User: The target is a STAS/SEC14 domain-containing protein from Cytophagales: MLPALTTPYCEVYLHLGPAAALEMRWLSYVPSAEFRANVEQALALARRQPLLGWVADDRLLGAVRPRDLDWVLQTVLPAIEAAGVERFALLESQDAINRMTIAGMYEQALPARDFEVRQFMDNNVARAWATGHDQAL

The starting binder is a nanobody: QVQLQESGGGLVQPGGSLRLSCAASGFTFSTDGMSWVRQAPGEGREWVSAITWGPDYIYYADSVKGRFTIARDNVKNTLYLLMDSLKSDDTAVYYCARLSRNERRDTFELIWGQGTQVTVSS

Co-folded model of the target and the binder:
Amino acid sequence: MLPALTTPYCEVYLHLGPAAALEMRWLSYVPSAEFRANVEQALALARRQPLLGWVADDRLLGAVRPRDLDWVLQTVLPAIEAAGVERFALLESQDAINRMTIAGMYEQALPARDFEVRQFMDNNVARAWATGHDQAL
Amino acid sequence: QVQLQESGGGLVQPGGSLRLSCAASGFTFSTDGMSWVRQAPGEGREWVSAITWGPDYIYYADSVKGRFTIARDNVKNTLYLLMDSLKSDDTAVYYCARLSRNERRDTFELIWGQGTQVTVSS
Repeated sequence: MLPALTTPYCEVYLHLGPAAALEMRWLSYVPSAEFRANVEQALALARRQPLLGWVADDRLLGAVRPRDLDWVLQTVLPAIEAAGVERFALLESQDAINRMTIAGMYEQALPARDFEVRQFMDNNVARAWATGHDQAL
Repeated sequence: QVQLQESGGGLVQPGGSLRLSCAASGFTFSTDGMSWVRQAPGEGREWVSAITWGPDYIYYADSVKGRFTIARDNVKNTLYLLMDSLKSDDTAVYYCARLSRNERRDTFELIWGQGTQVTVSS
């Protein structure tokens, strides 16, 4: 696990295993402008190398504004896919609104995307799957 | 105007079964999803299960996995919670909730039903 970015709102790590994965770990509620800025920095890091996996640790992330969620759907998810990501590991938010909105976003987006989304309770299990340490499904 | 009406609660013995229903009216369809939330006496609200408008994203709390099943009928605009192997710990008021998008405020808002009492007691 290699630290790649630290801000007041998130930590980004590069994980190396059979393949590489990028983890974006939210630390708190985040205002809209900072949400987008931090996601863009993570995407820039993702473009530097091939990735198998993306780990979204949303456990401390609060509700995301509807327009920012639209941006994630229309811009961020395609960019993650373009980085080669096939495995999207989600640690679900403790915020009920975030959980429901994120679930709705994936259902809407999933038919158009080439990556698999799985939900996890344990970040070590999520990282193992995202880096290909499990047997591939 | 969105309205949610729960039904199907009642008194049941441990090991029994119940089916809760939540009839929805007055809304436009959304991908934001629906959920069951319960509140036991003296406790905060606990998310029991959630489902989006498609069947691919379903959540269950660990305390109910394998015993409860969430389902919906999009033709009837009805959400269900099938509860099997009920325990005294399942005693609570069960609420149906729908997530709604407010474009003017750029927020998501919860629309709540009135709740239905489930009591599991010998």

How does it sit, numbering each chain sequentially rather than by an antibody scheme?

Expert: All structures and outcomes here are predicted; none comes from measurement. The binder covers a mostly helical surface. CDR2 hydrogen-bonds to target Glu107. CDR3 lays hydrophobic side chains against target Pro66, Leu69, Ile97, Met100 and Thr101, and forms salt bridges with target Arg67 and Asp70.

User: Binder Tyr57 in CDR2 rests on target Tyr106, Glu107 and Leu110. Tell me if Tyr57Leu compromises binding.

Expert: No, predicted binding is intact. Leucine keeps target Tyr106 and Glu107 but loses Leu110, apparently a dispensable contact. The start remains the incumbent, the best design so far, on which each step builds.

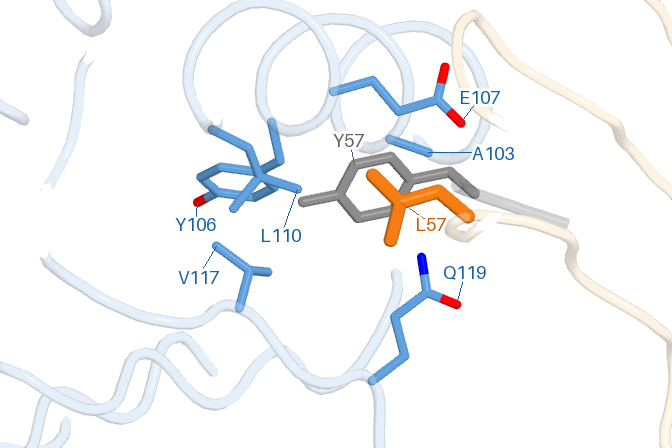
Tyr57Leu near target Tyr106, Glu107 and Leu110, with the old side chain gray, the new one orange and target residues blue. Only one of the repeated predictions is pictured each time, with dashes for its possible hydrogen bonds; the text follows the consensus of the predictions, so the two can differ.

User: In the binder, CDR1's Asp32 has no steady contact. CDR3's Arg101 touches target Pro66 and pairs with Asp70, while its Asp106 touches target Arg65 and pairs with Arg67. What consequence does Asp32Glu/Arg101Leu/Asp106Asn have?

Expert: Predicted binding becomes far weaker, and the binder cannot be placed reliably. Removing the charges behind both salt bridges is a likely cause, though no single change is isolated.

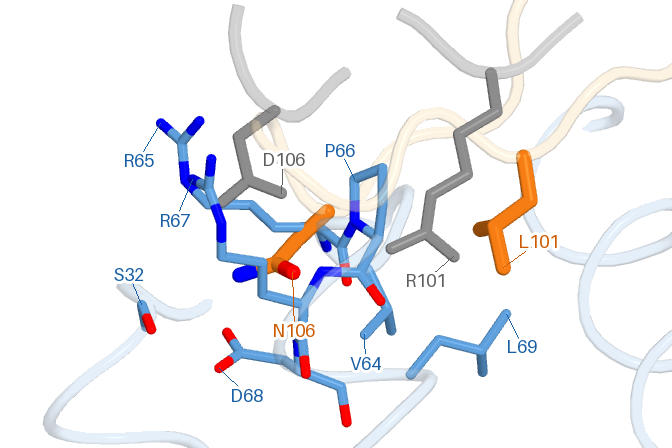
Arg101Leu and Asp106Asn, overlaid on the incumbent's pose near target Arg65, Pro66 and Arg67.

User: Binder Leu110 in CDR3 lies against target Ile97. Briefly: Leu110Arg and binding?

Expert: It greatly impairs modelled binding, leaving no trustworthy pose. A long, charged side chain probably suits this hydrophobic spot poorly.

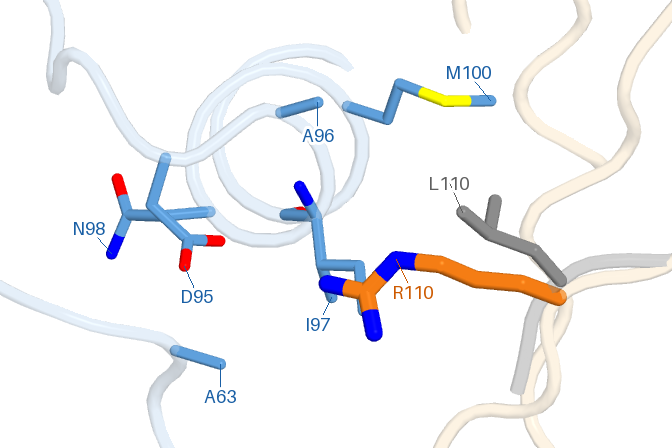
Leu110Arg, overlaid on the incumbent's pose near target Ala96 and Ile97.

User: Binder Asp56 in CDR2 only grazes target Glu107. Can you tell me whether Asp56Leu damages the interface?

Expert: No, predicted binding benefits greatly, and this becomes the incumbent. Leucine packs against target Glu107 and hydrogen-bonds to it through the backbone. Binder Ala50 takes over from Ser35 and Trp47 against target Met100, and binder Tyr57 gains target Ala103 and Gln119. Removing a negative charge beside the glutamate plausibly lets the loop settle around it.

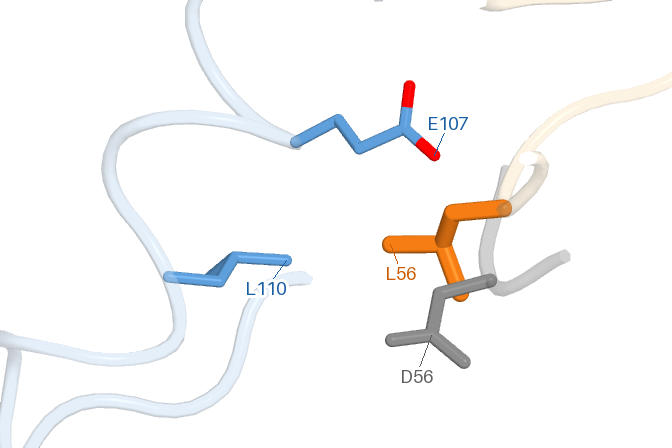
Asp56Leu beside target Glu107 and Leu110.

User: The backbone of binder Gly54 in CDR2 hydrogen-bonds to target Glu107. Is binding better after Gly54Pro, or not?

Expert: Not better; it is predicted to be far worse. Proline has no backbone NH to donate and makes no steady contact. Binder Trp53 also loses its backbone bond to target Glu107, binder Thr52 its contact with target Ala103, and binder Tyr59 its bond to target Glu92, suggesting a distorted loop.

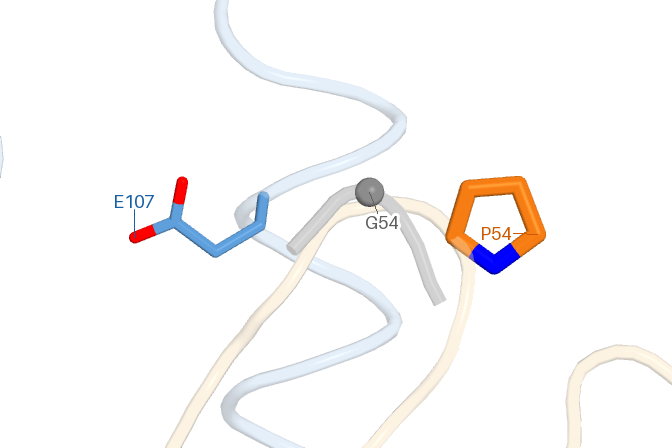
Gly54Pro beside target Glu107.

User: Binder Phe108 in CDR3 nestles against target Pro66, Leu69 and Thr101. Does Phe108Tyr confer improved recognition?

Expert: Yes, computed recognition improves, and the change is carried forward. Tyrosine touches the same residues, so the contacts do not explain the gain.

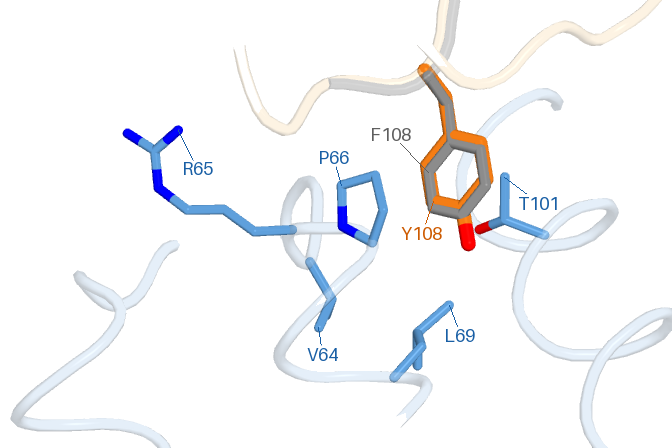
Phe108Tyr among target Pro66, Leu69 and Thr101.

User: Binder Leu99 in CDR3 presses on target Met100 and Thr101. Tell me if Leu99Ser compromises binding.

Expert: Yes, predicted binding is compromised. Serine hardly reaches either residue, and binder Thr52 and Tyr59 lose target Met100 too. Leucine's bulk probably holds a hydrophobic cluster together around the methionine.

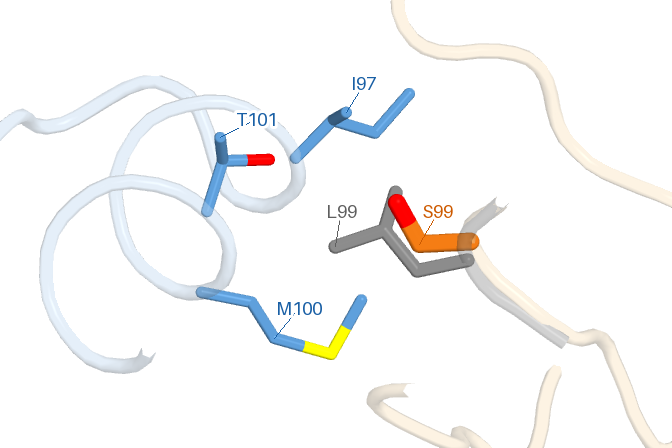
Leu99Ser near target Ile97, Met100 and Thr101.

User: Binder Tyr57 now touches target Ala103, Glu107 and Gln119. What consequence does Tyr57Phe have?

Expert: Essentially none for predicted binding, so the incumbent stays. Phenylalanine keeps those contacts and adds target Tyr106. The hydroxyl appears unnecessary, consistent with the leucine result here.

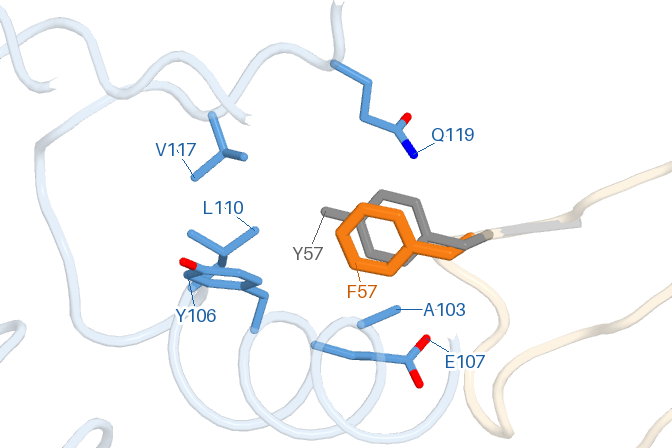
Tyr57Phe near target Ala103, Tyr106, Glu107 and Gln119.

User: In CDR2, binder Trp53 packs against target Glu107 and Gln108 and hydrogen-bonds to Glu107 and the Gly104 backbone. Binder Pro55 brushes target Glu107, and binder Tyr57 sits as before. Briefly: Trp53Ser/Pro55Gly/Tyr57Phe and binding?

Expert: The set improves predicted binding and joins the incumbent. Binder Ser53 bonds to target Glu107 through both side chain and backbone, and binder Gly55 adds a backbone bond to it. Binder Phe57 again gains target Tyr106. Freeing an NH by replacing proline may help the loop cradle the carboxylate. Tyr57Phe alone is neutral, but the other changes are not separated.

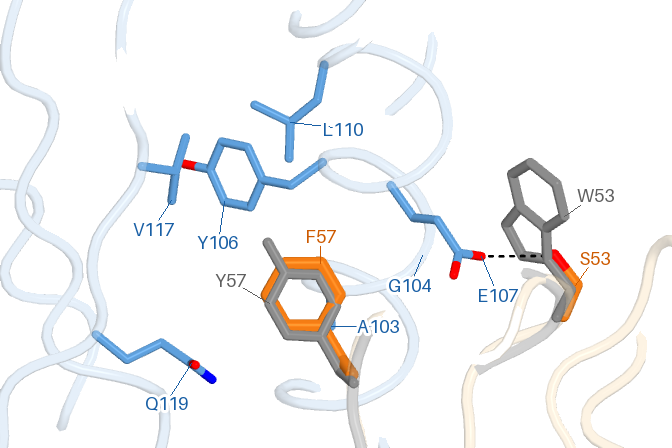
Trp53Ser and Tyr57Phe near target Gly104, Tyr106 and Glu107.

User: Binder Thr52 in CDR2 touches target Met100 and Ala103 and hydrogen-bonds to Glu107. Can you tell me whether Thr52Ala damages the interface?

Expert: Yes, binding is expected to suffer. Alanine only skims those residues, although binder Phe57 gains a backbone bond to target Glu107. That apparently cannot replace threonine's hydroxyl and packing.

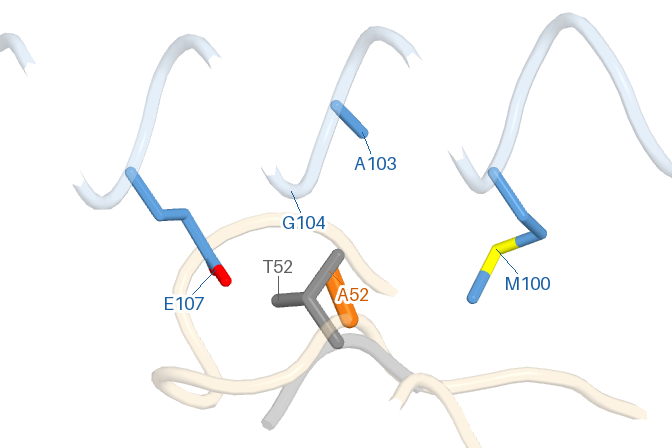
Thr52Ala near target Met100, Ala103 and Glu107.

User: Binder Ile51 in CDR2 scarcely meets target Met100. Is binding better after Ile51Val, or not?

Expert: Not better; predicted binding is about unchanged, and isoleucine stays. Valine's contact is just as marginal, so the trimming probably costs little.

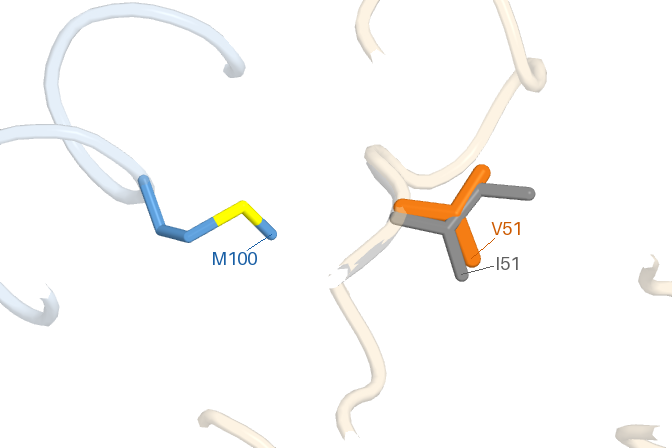
Ile51Val near target Met100.

User: Binder Thr52 still engages target Met100, Ala103 and Glu107. Does Thr52Gly confer improved recognition?

Expert: No, modelled recognition worsens sharply. Glycine retains only a faint contact with target Glu107, though binder Phe57 again gains its backbone bond. The larger loss than with alanine may reflect even less packing and a floppier backbone.

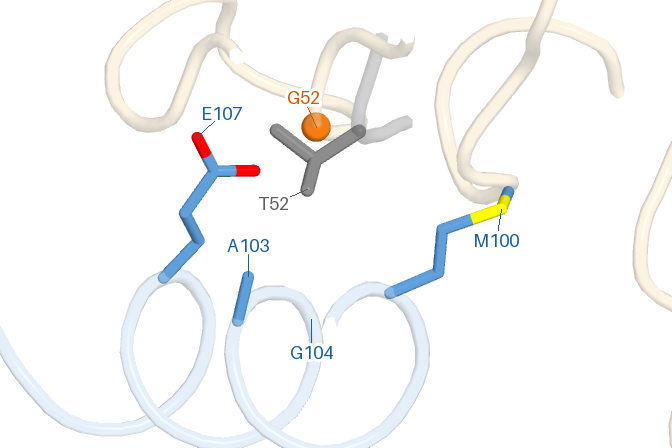
Thr52Gly near target Met100, Ala103 and Glu107.

User: Binder Arg105 in CDR3 just brushes target Arg65. Tell me if Arg105Tyr compromises binding.

Expert: No, predicted binding is intact, though no better, so the incumbent stands. Tyrosine's backbone hydrogen-bonds to target Arg65, but neither side chain seems to contribute much.

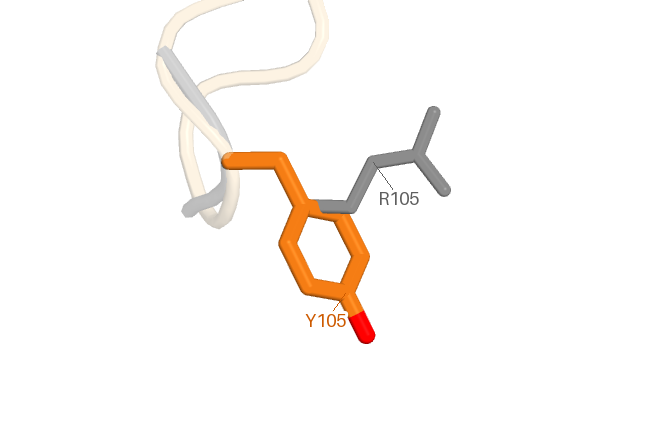
Arg105Tyr, with no target residue close enough to draw.

User: Binder Ile51 and Arg105 graze target Met100 and Arg65, respectively. Binder Asp106 touches target Arg65 and holds Arg67 by a salt bridge and a bond to its backbone. What consequence does Ile51Leu/Arg105Phe/Asp106Lys have?

Expert: Computed binding becomes far weaker. In the binder, Leu51 stays marginal, Phe105 has no stable contact, and Lys106 puts a positive charge against target Arg67. Binder Glu103 also loses its backbone bond to that arginine. Charge reversal is the likeliest cause, though this step does not isolate it.

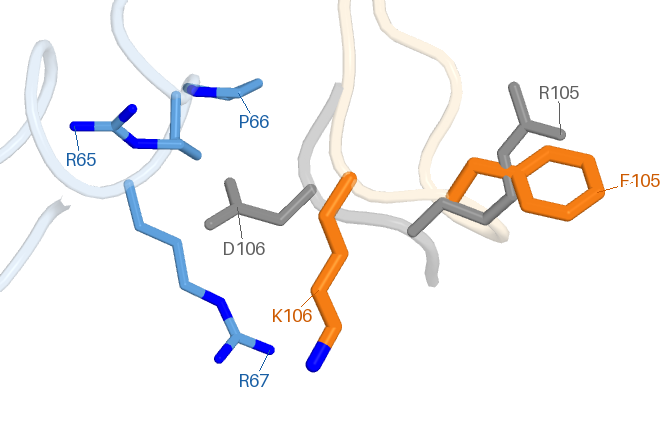
Arg105Phe and Asp106Lys near target Arg65, Pro66 and Arg67.

User: In CDR3, binder Arg101 touches target Pro66 and pairs with Asp70, binder Thr107 skims target Arg65 and Pro66, and binder Tyr108 meets target Pro66, Leu69 and Thr101. Briefly: Arg101Lys/Thr107Glu/Tyr108Leu and binding?

Expert: It severely impairs predicted binding. Lysine keeps arginine's contacts and glutamate remains peripheral, while leucine loses target Leu69. Losing the aromatic ring may matter most, but the other changes could contribute.

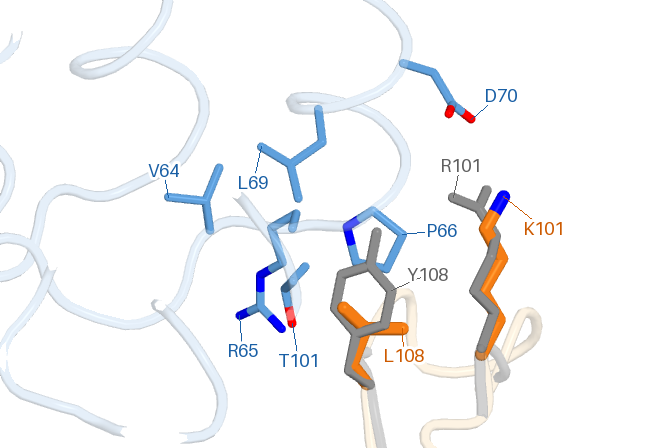
Arg101Lys and Tyr108Leu near target Pro66, Leu69, Asp70 and Thr101.

User: Binder Ser53 bonds to target Glu107, binder Asp106 pairs with target Arg67, and binder Thr107 skims target Arg65 and Pro66. Can you tell me whether Ser53Asp/Asp106Asn/Thr107Pro damages the interface?

Expert: Yes, binding is expected to suffer badly, and no reliable pose emerges. Aspartate may repel target Glu107, asparagine cannot form the salt bridge, and proline may bend CDR3. Their shares are unknown.

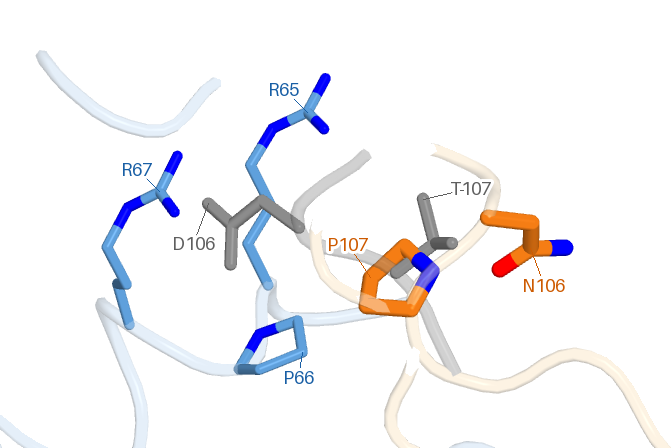
Asp106Asn and Thr107Pro, overlaid on the incumbent's pose near target Arg65, Pro66 and Arg67.

User: Which design is best overall?

Expert: The incumbent carrying Trp53Ser/Pro55Gly/Asp56Leu/Tyr57Phe/Phe108Tyr, predicted to bind far better than the start, with a confidently modelled interface: QVQLQESGGGLVQPGGSLRLSCAASGFTFSTDGMSWVRQAPGEGREWVSAITSGGLFIYYADSVKGRFTIARDNVKNTLYLLMDSLKSDDTAVYYCARLSRNERRDTYELIWGQGTQVTVSS

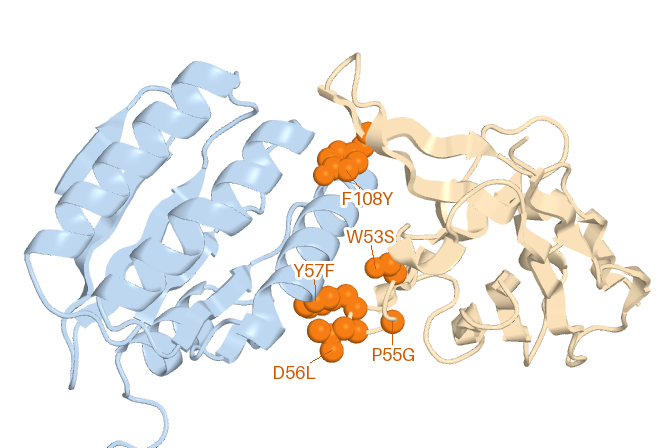
The final complex, target pale blue and binder pale orange, with side chains that differ from the start as orange spheres.

User: What does this target want from a binder?

Expert: The predictions favor a CDR2 loop whose backbone wraps target Glu107, with binder Thr52 and Ser53 supplying hydroxyls, glycines at 54 and 55, and leucine at 56. Binder position 57 accepts tyrosine, phenylalanine or leucine, and positions 51 and 105 show some latitude.

In the binder's CDR3, they favor leucines at 99 and 110 against target Met100, Thr101 and Ile97, and tyrosine at 108 against target Pro66 and Leu69. Opposite charges appear to matter too, with binder Arg101 facing target Asp70 and binder Asp106 facing target Arg67, though that evidence comes from combined changes.

They argue against proline at binder position 54, acidic side chains beside target Glu107, shrinking binder Thr52 or Leu99, arginine at binder position 110 and, less certainly, removing or reversing the charge of binder Asp106.